# Fitting a helical minibinder to human-type co-chaperone HscB

How does a small protein cover an oily patch while satisfying the charges around it? That was the problem posed by this site on the co-chaperone protein HscB homolog, whose helices displayed methionine, leucine and phenylalanine beside glutamate, lysine and arginine.

The target sequence was: MNYFELFGLPIQFELDGSLLSSQFRALQKRFHPDNFATASERDRLMAVQQAAQINDAYQTLKDPLRRAEYLLSLQGIEMNAEQQTLQDPMFLMEQMELREELESVTACADPEAALVAFDTKVTAMQRHYLAQLQGQLAQSEWLAAADQIRKLKFIAKLKNEVERVEDQLLG

The 65-residue binder began as: GMTLEEKVKRAEKAARAFLKLLKDDGLSEEEIYSIILNIHKVLLPPEEAEKYAKELYDKYMEENS

The two are predicted to dock like this:
Amino acid sequence: MNYFELFGLPIQFELDGSLLSSQFRALQKRFHPDNFATASERDRLMAVQQAAQINDAYQTLKDPLRRAEYLLSLQGIEMNAEQQTLQDPMFLMEQMELREELESVTACADPEAALVAFDTKVTAMQRHYLAQLQGQLAQSEWLAAADQIRKLKFIAKLKNEVERVEDQLLG
Amino acid sequence: GMTLEEKVKRAEKAARAFLKLLKDDGLSEEEIYSIILNIHKVLLPPEEAEKYAKELYDKYMEENS
């Protein structure tokens, strides 16, 4: 039983977040350890394992990037199996320029405004790559989707760097 | 407009920044070299890219051994 089937959801990238959350809460209540207080030790251990699986499944499906990785794993594609190194020179140049721009923010006349504008740009970029990923998954273009996921991981790391610069400005 | 020296310094700075961001991803030696080489290829002609990528890779691997 895969994570989508665990929550009674269709196996696809598009997902109803409210339905996922309600199914998660229902499963959490059903497999709560208190419901097994008088059960055998074996049944209590199984309930603990089931509760952990429900939580892992929820954390995977609620995040679009982890959800996409999971969908690829169902197709036999593992990102950690070294499928491909990112080979897009235009993407690399774009990432280099973005990081150089972020590095220069603290030297701007209004660093906080510059950081907000930069974060807006990165969010738009993230949205663009997510739309491409959705189309690739819908068309069963699994290898292209894997490359897109790797690009999105770089963008996610860039957003973490934005948070570090924001903390630096507040400090 | 940039000199060869400026491009090499830019490529090294960028490669080190990317490798720092990816250090928790469990990169193989081949992946590390590929990242370094691809960044140099963005900024440098092919022969220069291979030369300076190899130099940086060797230095990076010694620093992180």

At the outset, the binder's first two helices laid nonpolar side chains around target Met96 and Phe154, with salt bridges to target Glu100, Glu103 and Lys157. Every structure and binding outcome here was computed, not measured. Each mutant of the binder was compared with the baseline, the best design up to that point.

## 1. Ile39→Val

Ile39→Val, in helix 2, was predicted to boost binding greatly and became the baseline. Isoleucine had rested against target Met96; valine kept that contact and also met target Leu92. Since the smaller side chain touched more, trimming it may have let the helix settle closer.

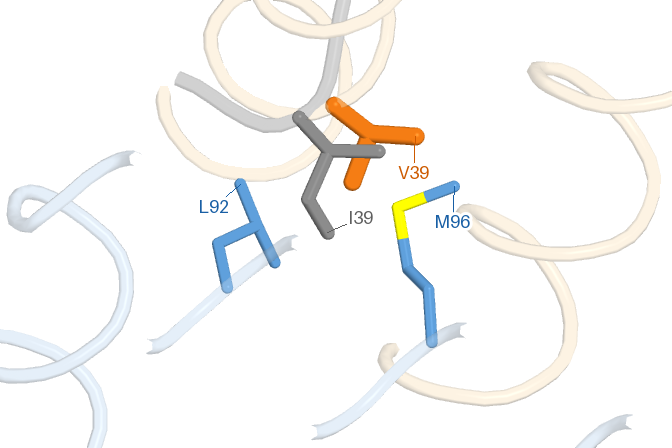
Ile39→Val, with the old side chain in gray, the new in orange, and target Leu92 and Met96 in blue. Throughout, dashed lines are the polar contacts of just the one model drawn; a bond that most other predictions lack is treated as absent in the text.

## 2. Arg10→Asp

The helix 1 mutant Arg10→Asp underperformed badly in silico. Arginine had formed a salt bridge with target Glu100, and with aspartate the binder could not be placed reliably. A short acid facing a glutamate plausibly turned attraction into repulsion.

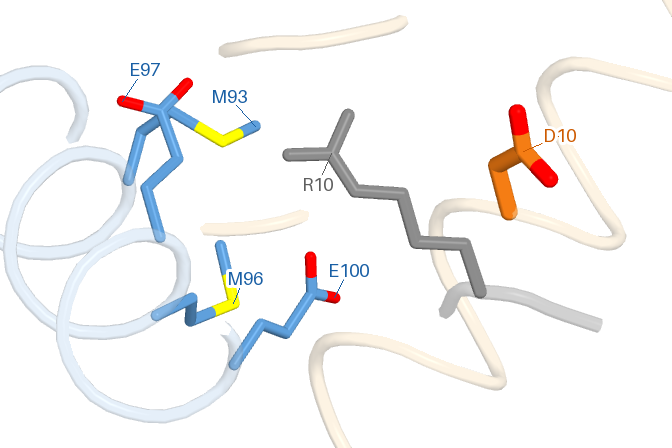
Arg10→Asp with target Met96, Glu97 and Glu100.

## 3. Leu22→Met

With Leu22→Met, the binder was predicted to bind more weakly. This helix 1 leucine had touched target Phe154 and Lys157. Methionine reached only Phe154, and binder Leu21 lost Lys157 too, suggesting that the branched side chain filled this corner better.

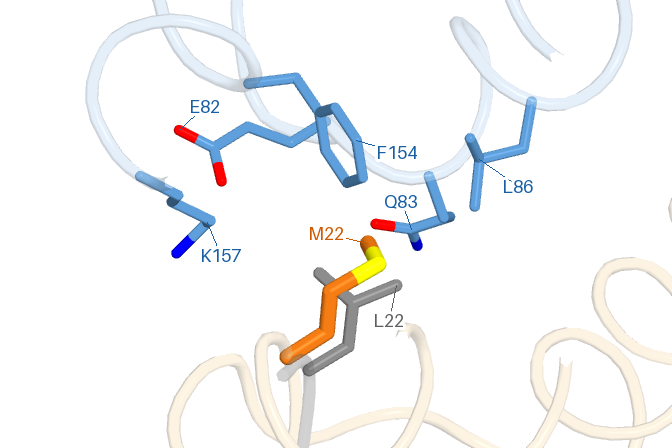
Leu22→Met beside target Phe154 and Lys157.

## 4. Arg10→Ala

Arg10→Ala was predicted to diminish binding sharply. Alanine could not pair with target Glu100, and no dependable binding arrangement emerged. Because it brought no negative charge, simply losing arginine appeared to be costly.

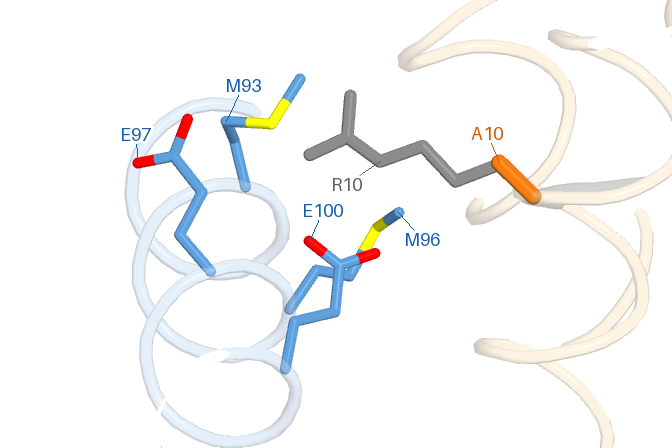
Arg10→Ala, overlaid on the earlier design's pose, with target Met96 and Glu100.

## 5. Val42→Ser

On helix 2, Val42→Ser underperformed the baseline by a wide margin in silico. Valine had nestled among target Pro89, Leu92 and Met93, whereas the mutant's placement was uncertain. A small hydroxyl-bearing side chain was probably poor cover for that greasy surface.

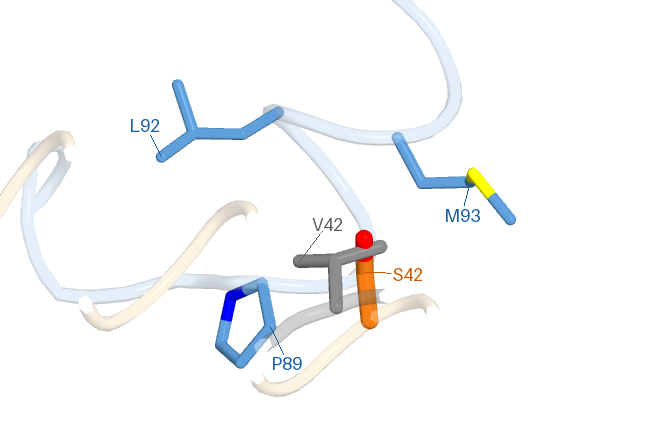
Val42→Ser among target Pro89, Leu92 and Met93.

## 6. Phe18→Tyr

The Phe18→Tyr mutant was predicted to bind far more weakly. From helix 1, phenylalanine had occupied the heart of the site, against target Leu86, Leu92, Gln95, Met96, Arg99 and Phe154. Tyrosine gave no trustworthy complex, perhaps because its hydroxyl found neither room nor a hydrogen-bond partner.

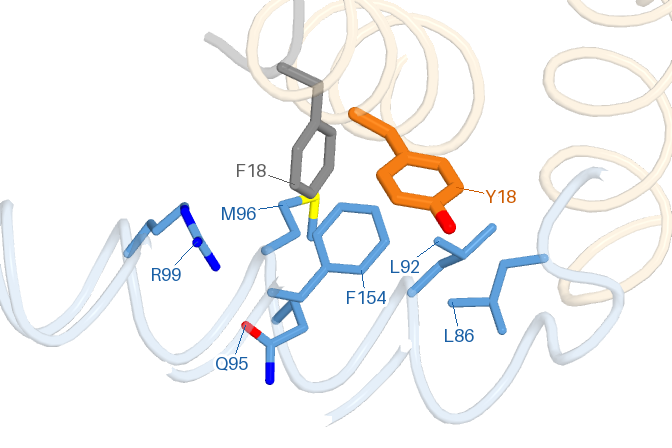
Phe18→Tyr with target Leu92, Gln95, Met96 and Phe154.

## 7. Lys13→Met

Lys13→Met, also in helix 1, was predicted to diminish binding. The salt bridge to target Glu103 disappeared, and methionine found no lasting contact in exchange. The side chains were similarly long and unbranched, so the charge was probably what mattered.

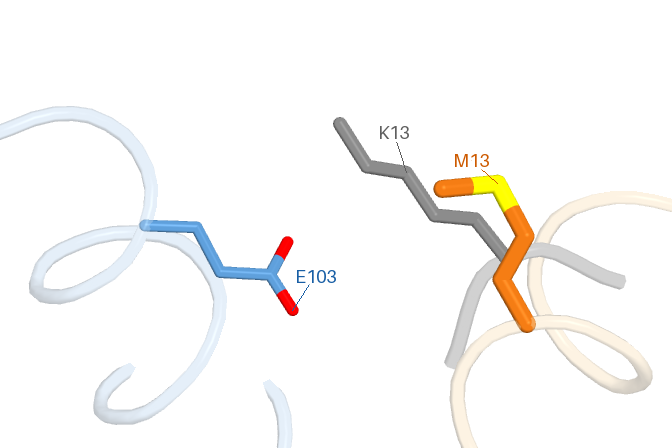
Lys13→Met near target Glu103.

## 8. Phe18→Met

Phe18→Met underperformed severely in silico. Methionine retained target Leu86, Gln95, Met96 and Phe154 but gave up Leu92 and Arg99. A new contact between binder Ile35 and target Gln83 did not compensate. A flexible chain apparently could not fill the space as the flat ring had.

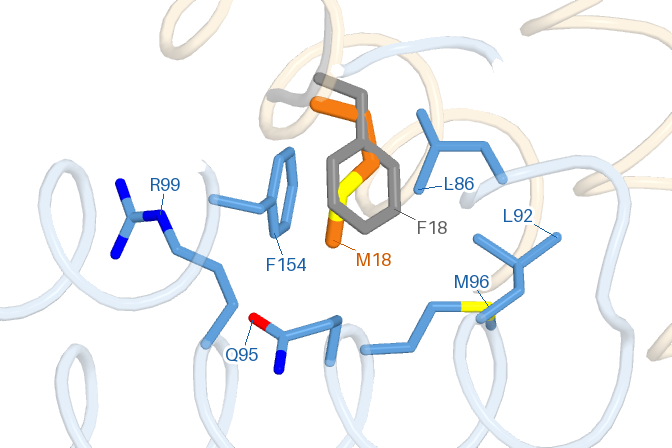
Phe18→Met with target Leu92, Met96, Arg99 and Phe154.

## 9. Val39→Thr

Weaker binding was predicted for Val39→Thr. Threonine stayed against target Met96 but lost Leu92. The replacement nearly preserved valine's shape while swapping a methyl for a hydroxyl, which pointed to polarity as the problem.

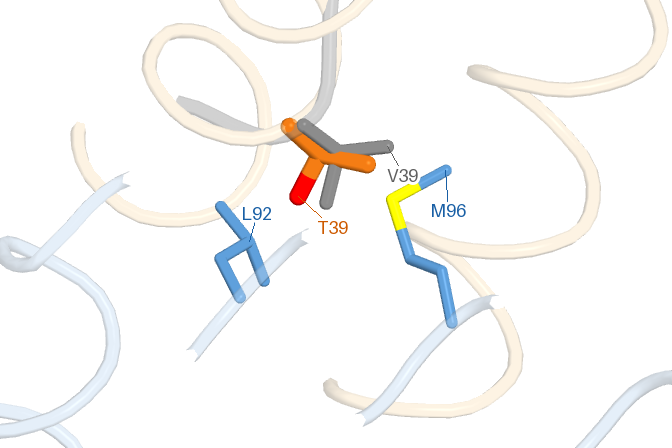
Val39→Thr beside target Leu92 and Met96.

## 10. Arg10→His

The Arg10→His mutant was predicted to bind much more weakly. Its position on the target remained unresolved. Histidine, shorter than arginine and mostly uncharged at neutral pH, was unlikely to sustain the salt bridge to target Glu100.

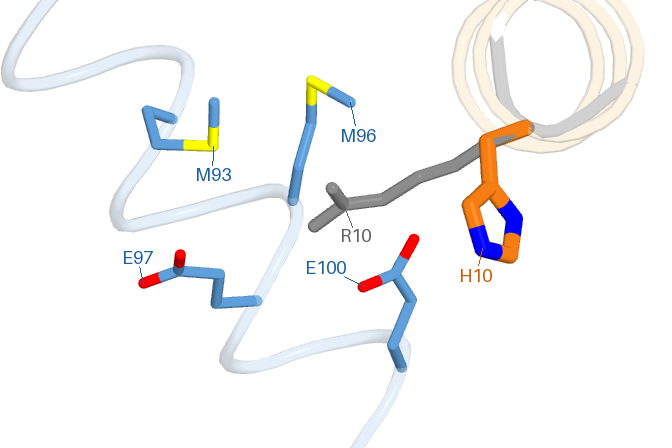
Arg10→His, superimposed on the earlier design's pose, with target Met96 and Glu100.

## 11. Glu31→Val

Glu31→Val, in helix 2, roughly matched the baseline in silico and was not kept. Glutamate had only grazed target Gln83, while valine leaned on it more fully. Closer packing at this position seemed to be worth little.

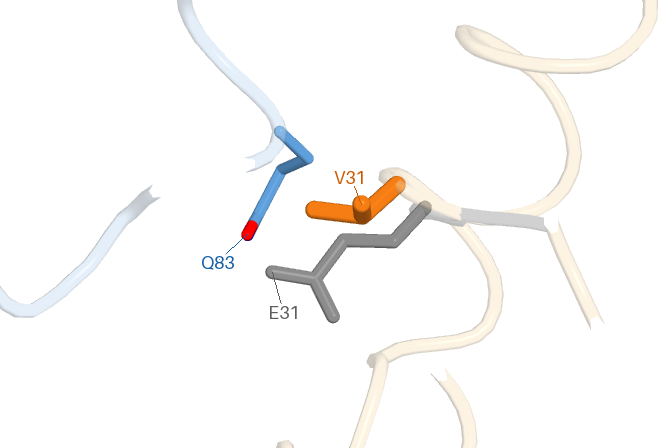
Glu31→Val next to target Gln83.

## 12. Ala17→Phe

Ala17→Phe, in helix 1, outperformed the baseline in silico and was carried forward alongside Val39. Alanine had made no consistent contact, but the ring reached target Arg99, Leu158 and Glu161. It probably suited both the leucine and the hydrocarbon stems of the charged residues.

Elsewhere, binder Lys20 gained a salt bridge to target Glu161, while binder Arg10 and Ile35 settled against target Glu100 and Gln83, respectively. The benefit may therefore have extended beyond the ring itself.

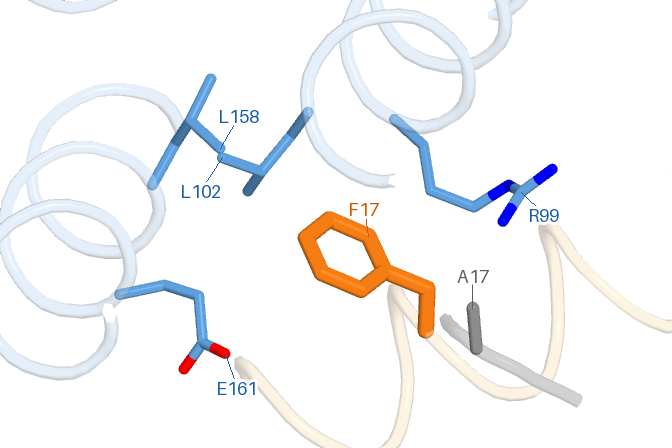
Ala17→Phe with target Arg99, Leu102, Leu158 and Glu161.

## 13. Arg10→Lys

Arg10→Lys was predicted to diminish binding relative to the new baseline. Lysine preserved the salt bridge and packing with target Glu100 but lost arginine's contact with target Met96. Binder Val42 also left target Pro89, although binder Phe18 and Leu22 picked up target Leu86 and Gln83, respectively. Charge seemed to supply only part of arginine's value, with reach and shape perhaps supplying the rest.

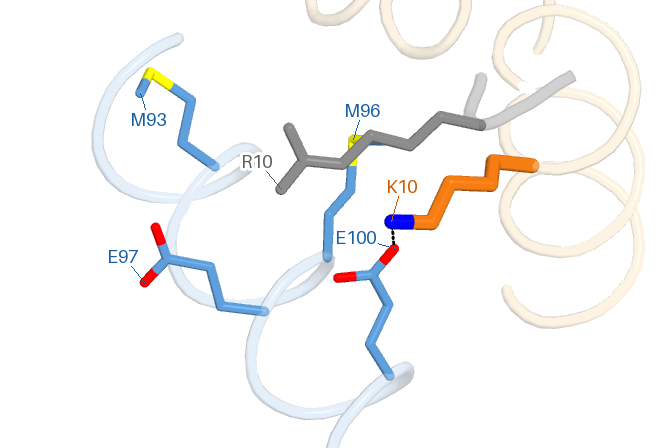
Arg10→Lys near target Met96 and Glu100.

## 14. Phe18→Met

Repeated with binder Phe17 present, Phe18→Met was again predicted to bind far more weakly. Phe18 had lain against target Leu92, Gln95, Met96 and Phe154, and without it no reliable complex emerged. The neighboring ring evidently could not stand in for it.

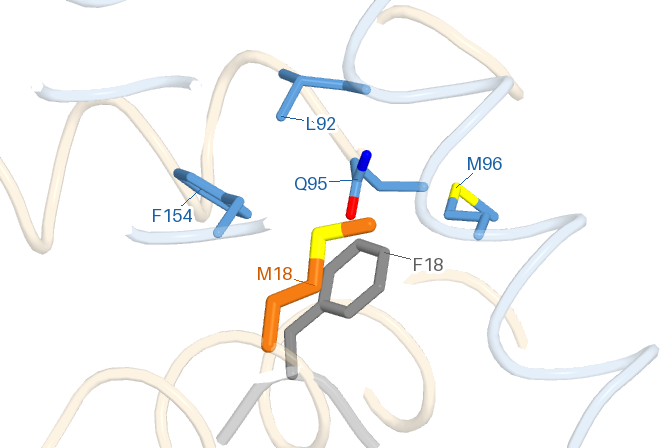
Phe18→Met among target Leu92, Gln95, Met96 and Phe154.

## 15. Asn38→Glu

The helix 2 replacement Asn38→Glu underperformed in silico. Asparagine had hydrogen-bonded to the backbone of target Leu86 and touched target Gln87. Glutamate kept only the Gln87 contact, probably because its carboxylate could not donate a hydrogen bond. New contacts from binder Phe18 to target Leu86 and binder Leu22 to target Gln83 did not make up the difference.

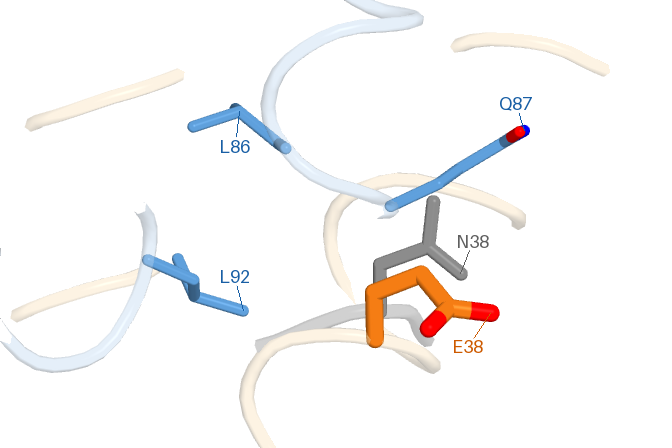
Asn38→Glu with target Leu86, Gln87 and Leu92.

## 16. Leu21→Trp

Leu21→Trp, in helix 1, was predicted to diminish binding greatly. Tryptophan kept leucine's contacts with target Phe154, Lys157, Leu158 and Glu161, and even added Arg99. However, binder Phe17 lost target Leu158 and Glu161, and binder Lys20 lost its salt bridge. The bulky indole appeared to crowd out its own neighbors.

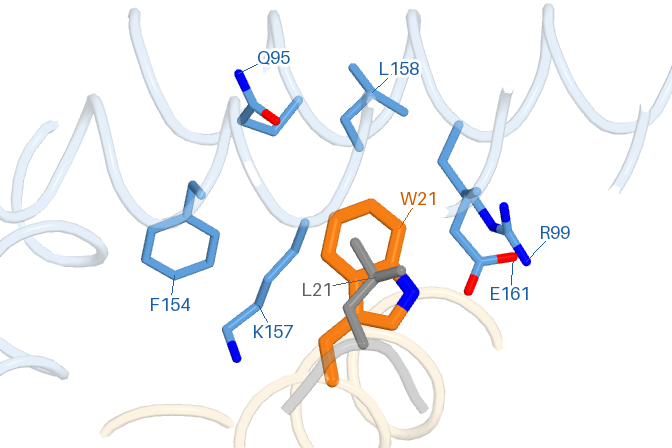
Leu21→Trp with target Arg99, Phe154, Lys157, Leu158 and Glu161.

## 17. Val42→Ile

Val42→Ile left predicted binding essentially unchanged, so valine stayed. Both side chains met target Pro89, Leu92, Met93 and Met96. The patch seemed to accept an extra carbon without rewarding it.

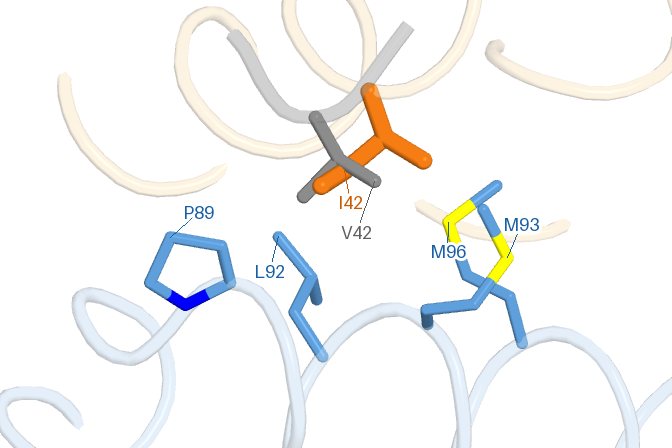
Val42→Ile beside target Pro89, Leu92, Met93 and Met96.

## 18. Ala11→Pro

The Ala11→Pro mutant underperformed heavily in silico. Either residue merely brushed target Met96, but with proline, binder Arg10 lost its packing against target Glu100 and binder Leu43 left target Met96. Lacking a backbone amide hydrogen, proline may have distorted helix 1.

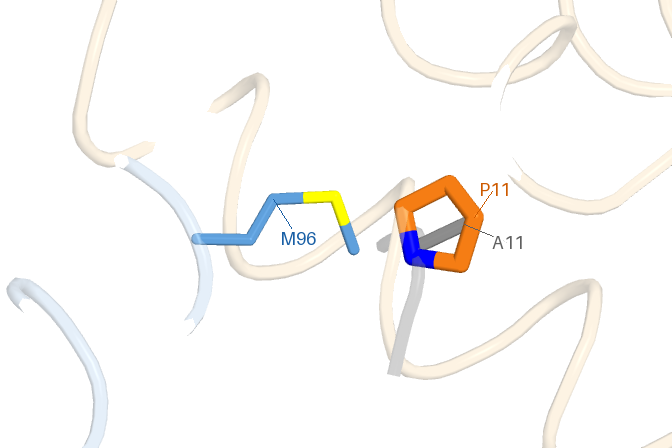
Ala11→Pro near target Met96.

## 19. Ala11→Val

Ala11→Val was predicted to bind about as tightly as the baseline and was not adopted. Valine, too, only skimmed target Met96. Binder Arg10, Ile35 and Val39 lost packing against target Glu100, Gln83 and Met96, respectively, so the contacts did not explain the even result. The tolerance of valine did suggest that proline's penalty had come from the backbone.

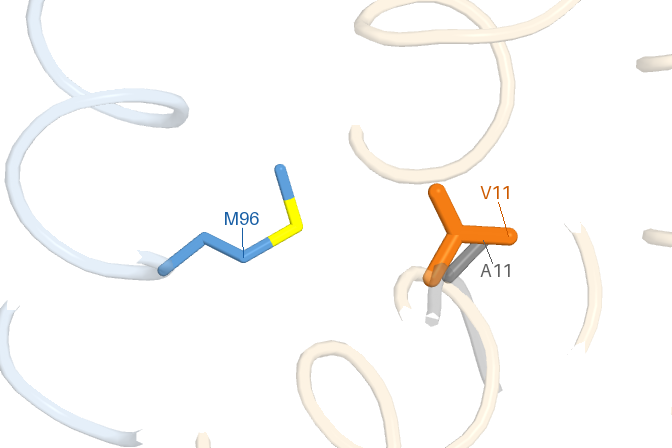
Ala11→Val next to target Met96.

## What the target asked of a binder

The best design combined Ala17→Phe/Ile39→Val. It far outperformed the starting binder in silico, and its interface was predicted with confidence.

Its sequence was: GMTLEEKVKRAEKAARFFLKLLKDDGLSEEEIYSIILNVHKVLLPPEEAEKYAKELYDKYMEENS

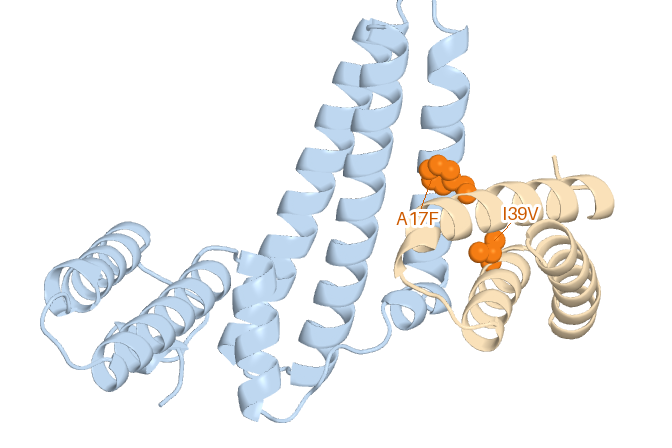
The final complex, with the target in pale blue, the binder in pale orange and the Ala17→Phe/Ile39→Val side chains as orange spheres.

The predictions favored a closely fitted nonpolar center. On binder helix 1, that meant phenylalanine at 18 against target Met96 and Phe154, phenylalanine at 17 reaching target Leu158, and leucines at 21 and 22. On helix 2, it meant valine at 39 and valine or isoleucine at 42, over the patch around target Leu92 and Met96.

Around that center, they favored matched polar partners: binder Arg10 for target Glu100, binder Lys13 for target Glu103 (a pairing seen before the final design), and binder Asn38 for the backbone of target Leu86. Binder Lys20 and Asp25 also formed salt bridges but were never varied, while positions 11 and 31 tolerated valine.

They disfavored hydroxyls in the oily center, methionine in place of a fitted ring or branch, loss of the positive charges facing target glutamates, proline within helix 1, and bulk that gained a contact at its neighbors' expense.